Reading the interface of a minibinder against a MarR-type protein

The starting design is a 78-residue minibinder with three helices, modelled against an HTH MarR-type domain-containing protein from Lachnospiraceae.

Target sequence: MKNIAIHTKLMYAFQRIRKVEIRPETGISKMEFFALQAIGGYQQKTGLPGIYVSELARNLRIASSQTSRMLKILEERELIGREIDNRDRRNTYVFLTEQGREVCRETQDSMKCFMKRVLQSMGEDRVEELISLCNELAEVMEREAMKNPGRPDWAADPKQPGKDNGDS

Starting design: SSLRAVLALLRPILKLPFFSNGDEEEEEEDDEDEIEEALEAAENFVENFVDSFDDDDDDISDEEKEVFALLMAIYYYL

The two are predicted to dock like this:
């Protein structure tokens, strides 16, 4: 069994999950939902009236120009508002409107319902097996990290990503 | 903590150009710092999502909540 083939199969499996089109009835995109959650979560945890656009862009891990474009769309849909920070005139806060909170909650509920159906379709035994494998994997990683924390497998020979003699 | 362990397993995958959206030009910065920020953001998102489950909301076990959290992290962050 080749290590490079296993890594490729794992990447494809995750990419298949990421590319599943889940269309909530609210009609917002994946990144739009993520942004609404980030704005609302920041307001809830900090008690502040909103989040600076620069901080939001950092949380979303996208460029500020892409963030600004998306925020314009959300504002046109009346899901967010903007407010100029009187203490720092170059900064603008964004915040969830009541409609934005409702859309976020409805999308969240739709995702929970969808995921519940997915797990029910897989069946209890397969879900338990998945959980068991994830836990076993975590335990193995912890043990291997304790043995030789300084050298990952690929460091022995970067030209042979497969069967690495430095395994042990 | 189990979520962090799983995401740390996925760390080598996150460093592959294929997963990093391939179009980024600046790879000279320390990828470890970007990975740590992603892990922290994913943990925060997952904790908020799991906390939104009400214990008397549905018949959702704690194990199922962890699977939901993992799938949401994969779907939205990774």
């Amino acid at each position: 069994m080749k290590n490079i083939a296993i890594h490729t199969k794992l990447m494809y499996a995750f990419q298949r999950i990421r590319k599943v089109e889940i269309r909530p009835e609210t009609g917002i995109s994946k990144m739009e939902f993520f942004a609404l959650q980030a704005i609302g979560g920041y307001q809830q945890k900090t008690g502040l009236p909103g989040i600076y656009v620069s901080e939001l862009a950092r949380n979303l891990r996208i460029a500020s120009s892409q963030t600004s474009r998306m925020l314009k769309i959300l504002e046109e849909r009346e899901l967010i508002g903007r407010e100029i920070d009187n203490r720092d005139r170059r900064n603008t806060y964004v915040f969830l409107t009541e409609q934005g909170r409702e859309v976020c909650r409805e999308t969240q509920d739709s995702m929970k319902c969808f995921m519940k159906r997915v797990l029910q379709s897989m069946g209890e035994d397969r879900v338990e097996e998945l959980i068991s494998l994830c836990n076993e994997l975590a335990e193995v990683m912890e043990r291997e990290a304790m043995k030789n924390p300084g050298r990952p497998d690929w460091a022995a020979d970067p030209k042979q990503p497969g069967k690495d003699n430095g395994d042990s | 903590s189990s979520l962090r362990a799983v995401l740390a397993l996925l760390r080598p995958i996150l460093k592959l150009p294929f997963f990093s959206n391939g179009d980024e030009e600046e790879e000279e910065e320390d990828d470890e710092d970007e990975i740590e920020e992603a892990l922290e953001a994913a943990e925060n998102f997952v904790e908020n999502f799991v906390d939104s489950f009400d214990d008397d909301d549905d018949d959702i076990s704690d194990e199922e909540k962890e699977v939901f959290a993992l799938l949401m992290a994969i779907y939205y962050y990774l």

The binder's first helix lies against target M11, F14, L137 and A138. Its second runs past target F34, Q37, R61 and K112, and its third reaches from target L119 and M115 to R18 and K30. All structures are computed, and calculation rather than measurement decides whether a change strengthens, weakens or maintains binding. Each variant is made from the best design so far and compared with it. Residues belong to the binder unless marked as the target's.

What do L9W, F53D and Y75F do together? L9 contacts target L137 and M141, and F53 rests on target K112. Y75 sits among target R18, V20, I22, K30 and M111, with hydrogen bonds to V20 and K30.

Result: Predicted binding is reduced, and no reliable pose emerges. Added bulk at 9, the missing ring at 53 or the missing hydroxyl at 75 could each be responsible.

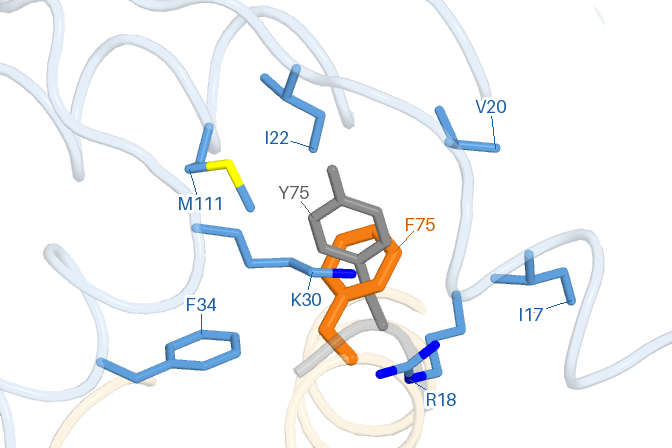
Y75F near target R18, V20, I22 and K30, with the old side chain gray, the new one orange and target residues blue. Throughout, dashed lines are the polar contacts of just the one model drawn; only those that persist from model to model count as bonds in the text.

How does F19E fare? F19, in the first helix, makes no lasting contact with the target.

Result: Predicted binding is essentially unchanged, and the starting design stays. E19 makes no lasting contact either, which probably explains the tolerance.

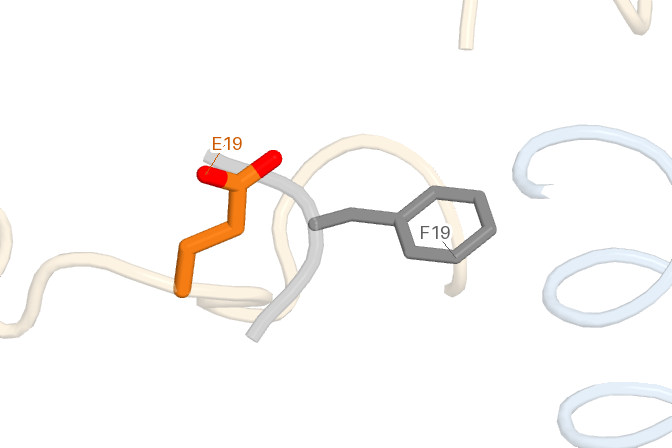
F19E, with the old binder overlaid on the new pose and no target residue near enough to draw.

What follows from F68I? F68, in the third helix, lies against target M115, K116 and L119.

Result: The replacement is expected to help and is carried forward. I68 keeps target M115 and L119 but leaves K116, which now forms a salt bridge with binder D57. The smaller side chain may cover the nonpolar patch while freeing that lysine.

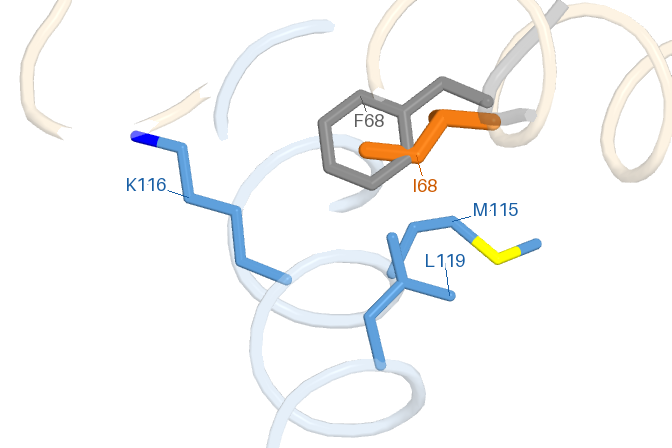
F68I beside target M115, K116 and L119.

What about L9V, F45Y and I68N? L9 touches target M141, F45 meets target F34 and Q37, and I68 covers target M115 and L119.

Result: The predicted loss is large, with no dependable pose. Polar asparagine on a nonpolar patch is a plausible cause, though the other replacements may contribute.

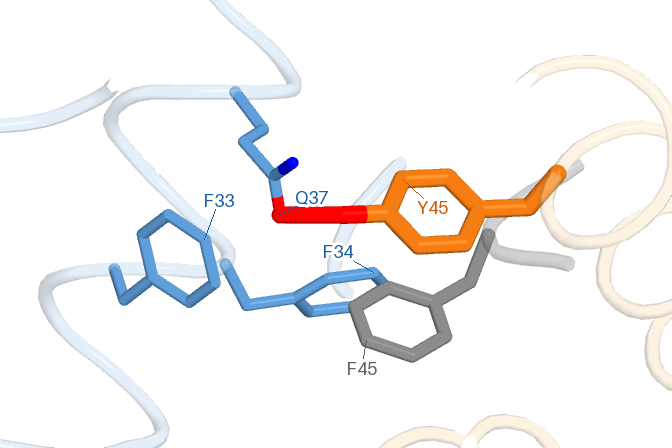
F45Y beside target F33, F34 and Q37.

How do D31I, N48D and Y75Q compare? D31 has no lasting target contact, and N48 now only grazes target G41 and Q108. Y75 fills the site around target I17, R18, V20, I22 and K30.

Result: Predicted binding is improved, and all three are kept. D48 forms a salt bridge with target K45. Q75 hydrogen-bonds to the backbone of target I17, touches F34 and keeps the main-chain bond to K30, while I31 stays off the interface. The new polar pairings may explain the gain, but none is tested alone.

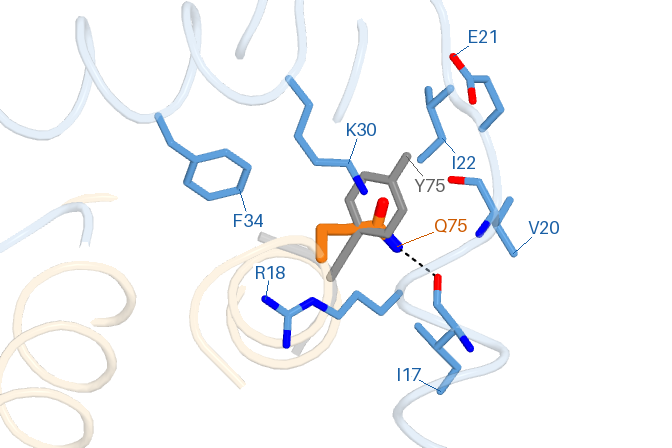
Y75Q among target I17, R18, V20, K30 and F34.

What is the effect of A5K? A5, early in the first helix, sits against target A138.

Result: The calculation strongly disfavors it. K5 merely brushes target E142, and binder Y76 loses its hold on target L60. A long, charged side chain probably fits poorly where the helices approach closely.

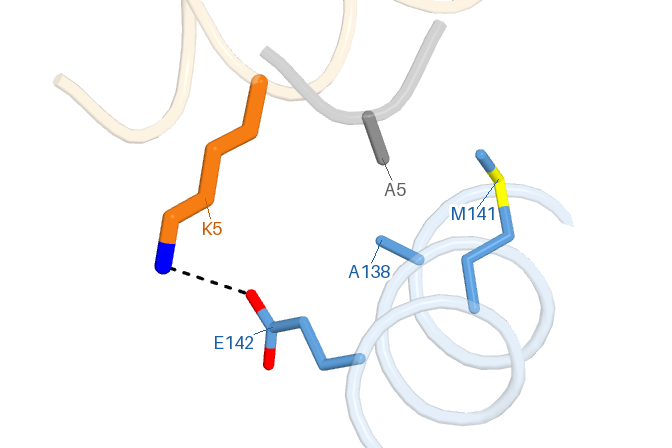
A5K near target A138, M141 and E142.

What happens with F18Y, E34Q and D48S? F18 touches target M11, the backbone of E34 hydrogen-bonds to target R61, and D48 pairs with target K45.

Result: Predicted binding is much weaker. Y18 only skims target Q15 and R18, Q34 keeps the backbone bond, and S48 has no steady partner. Losing the salt bridge and the M11 contact may both matter.

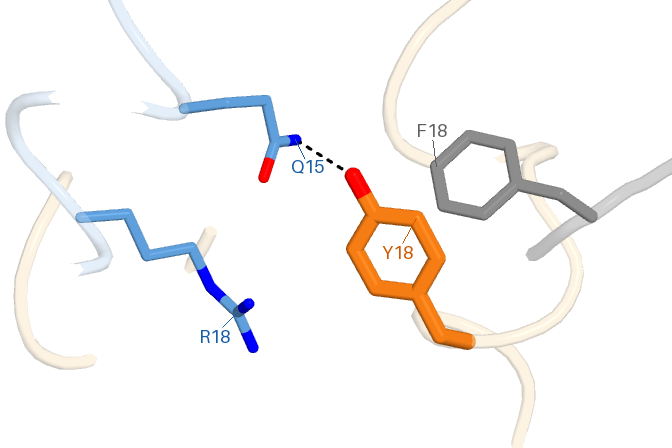
F18Y near target Q15 and R18, with the old binder overlaid on the new pose.

Does N44E change the prediction? N44, in the second helix, makes only glancing contact with target K45.

Result: It is expected to hurt considerably. E44 forms a salt bridge with target K45, but the pose moves and hydrogen bonds to target L60 and R61 disappear. The new pairing may draw the binder away from a better position.

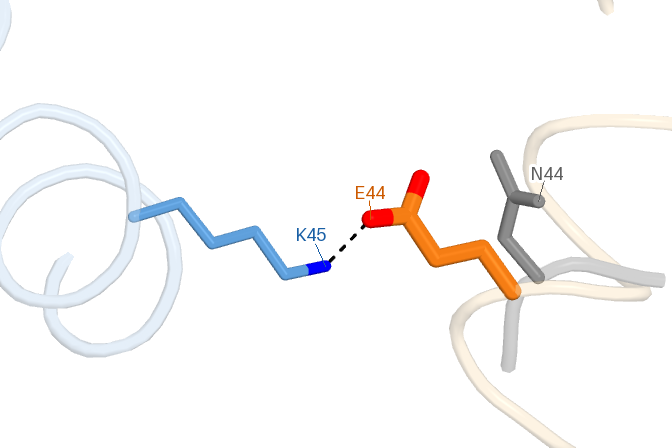
N44E beside target K45, with the old binder overlaid on the new pose.

How do F45W, D48K and L78I fare? F45 lies on target F34 and Q37, D48 pairs with target K45, and the backbone of the terminal L78 hydrogen-bonds to target R18.

Result: This is a large predicted loss, with a shifted pose. W45 keeps target F34 and hydrogen-bonds to Q37, and I78 adds contact with target R18. K48, however, has no lasting contact. Placing a positive charge near target K45 is a likely cost, and tryptophan's bulk may be another.

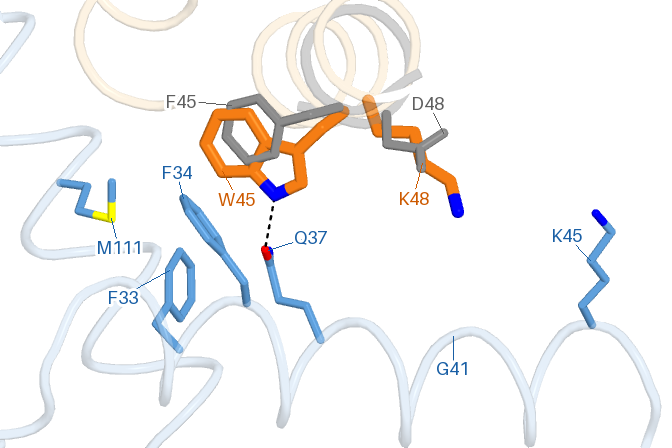
F45W and D48K near target F34, Q37, G41 and K45.

What comes of S1G, F45M and Y77W? S1 grazes target A138, and F45 meets target F34 and Q37. Y77 touches target F34 and N59, hydrogen-bonding to the latter.

Result: Predicted binding is sharply reduced, and the binder shifts. G1 has no steady contact, M45 retains only target F34, and W77 just brushes target R18 and R61. Thinner packing around target F34 is a reasonable explanation.

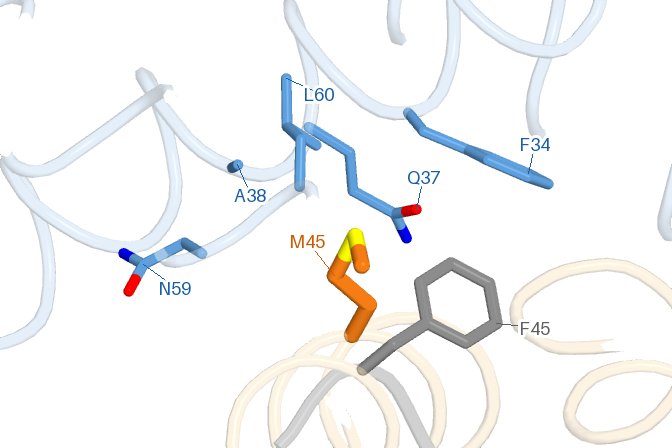
F45M near target F34, Q37 and N59.

What do P12F, A38T and S52T bring? P12 has no lasting target contact, A38 touches target R61, and S52 hydrogen-bonds to target K112.

Result: The calculation favors this variant, which becomes the best design so far. In a shifted pose, F12 reaches target L10, T38 hydrogen-bonds to target R61, and T52 adds target Q108 while keeping the bonds to K112. Any of these could contribute, and removing proline may also steady the first helix.

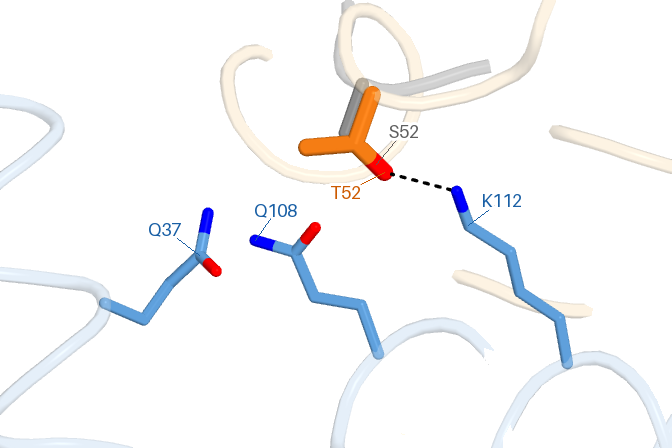
S52T near target Q37, Q108 and K112.

What about E37D, T38D and M72V? E37 forms a salt bridge with target R61, and T38 hydrogen-bonds to it. M72 nestles among target F33, F34, M111 and M115.

Result: The combination is expected to hurt badly. D38 pairs with target R61, but D37 and E34 no longer do, and V72 scarcely reaches target M111 and M115. The shorter side chains at 37 and 72 probably lack the necessary reach.

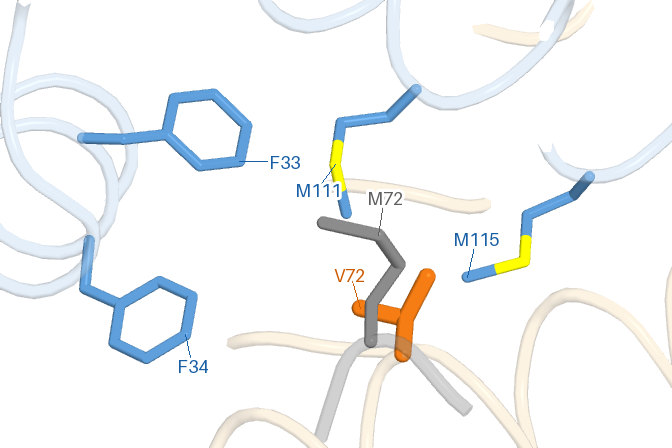
M72V among target F33, F34, M111 and M115.

How do L16Y, F49G and Y77H perform? L16 touches target H7, and F49 rests on target Q108 and K112. Y77 meets target F34 and R61 and bonds to the backbone of N59.

Result: Predicted binding is far weaker, and no trustworthy pose is found. Glycine removes a packing ring and tends to destabilize helices, making it a suspect, though not a proven cause.

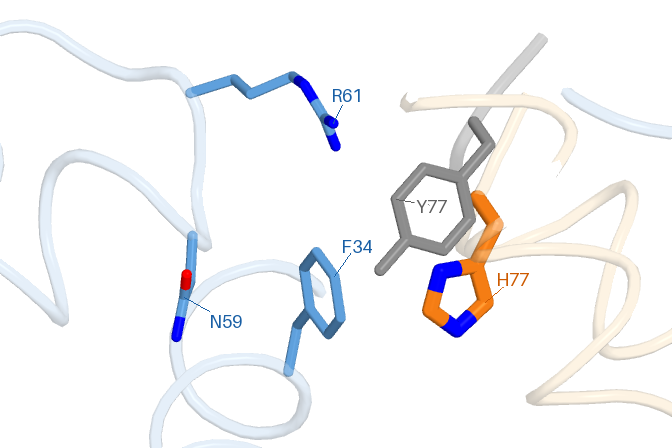
Y77H near target F34, N59 and R61.

What does A5S do? A5 now sits against target C134 and N135.

Result: Predicted binding is about the same, so A5 stays. S5 touches and hydrogen-bonds to target N135. Set beside the lysine result, this suggests that small size matters more here than being nonpolar.

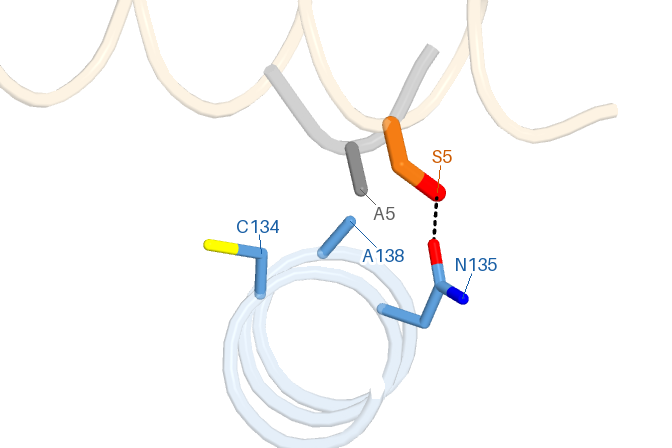
A5S near target C134, N135 and A138.

How do A41S, V67L and Q75W compare? A41 touches target N59 and R61, and V67 touches target I131. Q75 hydrogen-bonds to target K30 and to the backbone of target I17, R18 and V20.

Result: The calculation shows no clear preference, and none is adopted. S41 bonds to the backbone of target N59, and L67 adds target L130. W75 spreads across target I17, R18, I22, K30, F34 and M111 while still bonding to V20. Broader packing may offset the hydrogen bonds given up.

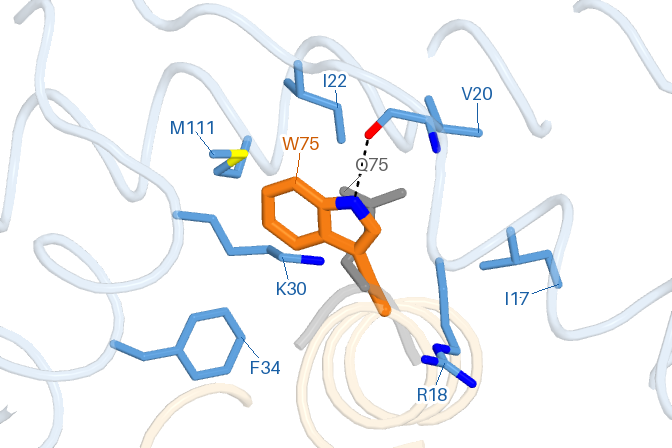
Q75W among target I17, R18, V20, I22, K30, F34 and M111.

What follows from A5S, Y76M and L78V? A5 meets target C134 and N135. Y76 contacts target K30, M31, F34 and L60, bonding to the L60 backbone. L78 touches target F14 and bonds through its backbone to target R18.

Result: Predicted binding is roughly unchanged, and the variant is set aside. S5 bonds to target N135, and V78's backbone to target Q15. M76 keeps target M31, F34 and L60, suggesting that nonpolar coverage matters more than the hydroxyl.

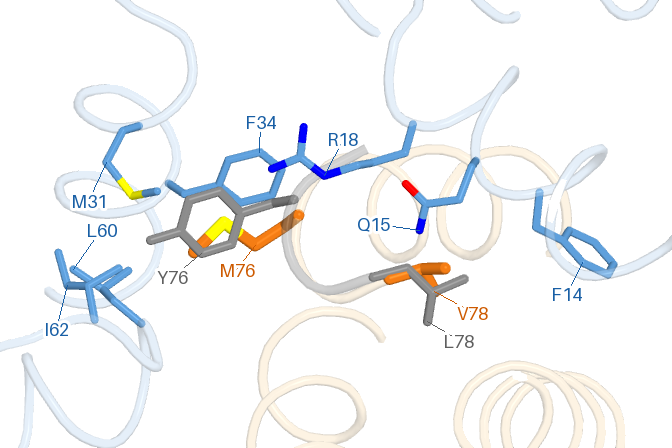
Y76M and L78V near target Q15, R18, M31, F34 and L60.

What happens with K15V, A41E and L78G? K15 has no steady target contact, A41 sits against target N59 and R61, and L78 meets target F14 and R18.

Result: A large loss is predicted. V15 stays off the target, E41 touches only target N59, and G78 keeps the backbone bond but loses target F14. Glutamate may crowd a site that accommodates alanine or serine, although its effect is not isolated.

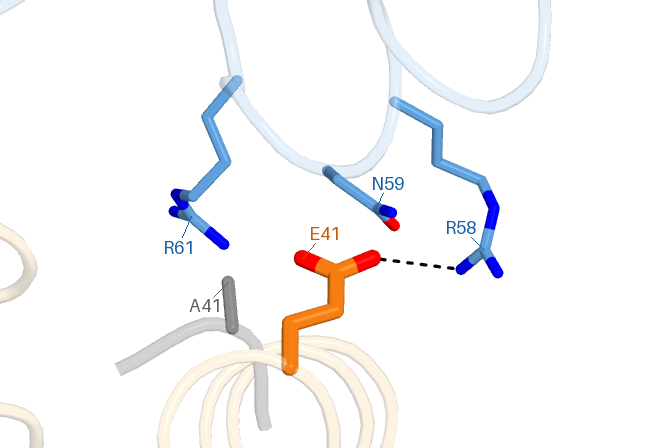
A41E near target R58, N59 and R61.

What do L9V, E25D and L78V do together? L9 now only grazes target C134 and L137, loop residue E25 has no lasting contact, and L78 meets target F14 and R18.

Result: This is a predicted gain, and all three are kept. V9 settles against target C134, D25 stays clear, and V78 only brushes target Q15 and R18. Binder N44 gains a hydrogen bond to target N59, and D48 touches target G41. These modest changes do not clearly explain the gain, and both valines also appear in earlier variants that were not kept.

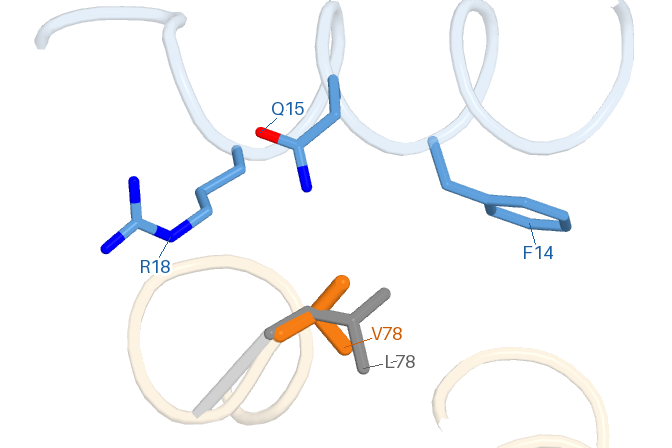
L78V near target F14, Q15 and R18.

This variant is the best overall, with a confidently modelled interface and much stronger predicted binding than the start. It carries L9V, P12F, E25D, D31I, A38T, N48D, S52T, F68I, Y75Q and L78V.

Final design: SSLRAVLAVLRFILKLPFFSNGDEDEEEEDIEDEIEETLEAAENFVEDFVDTFDDDDDDISDEEKEVIALLMAIQYYV

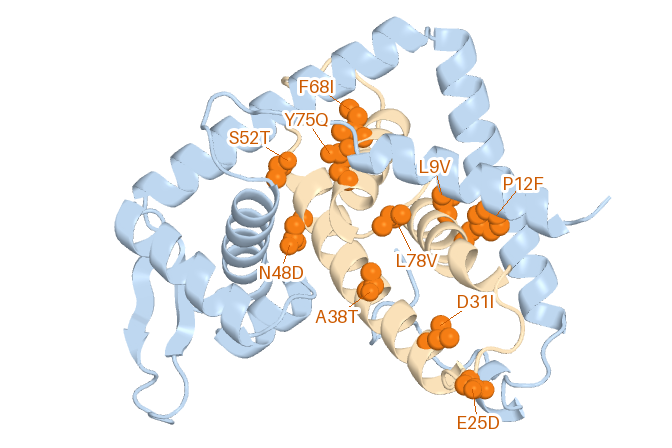
The final complex, with the target pale blue, the binder pale orange and side chains that differ from the start as orange spheres.

The predictions favor broad nonpolar packing. Binder F12, I13 and L16 cover the surface around target L10 and F14, while I68, L71 and M72 cover target M111, M115 and L119. F45, Y76 and Y77 surround target F34, and F49 lies on target F33 and K112. Of these, position 68 has the clearest evidence, with isoleucine favored over phenylalanine.

The favored polar pattern has E34, E37 and T38 at target R61, D48 at target K45, and T52 at target K112. Position 75 appears to suit a side chain that can hydrogen-bond to the target backbone around V20, with glutamine in the best design. Small residues suit position 5 and probably 41.

The calculations argue against lysine at 5 and glutamate at 44, despite the latter's salt bridge. With less certainty, since these changes come in groups, they also disfavor replacing F45 or Y77, shortening E37, F49 or M72, removing the negative charge at 48, and making position 68 polar.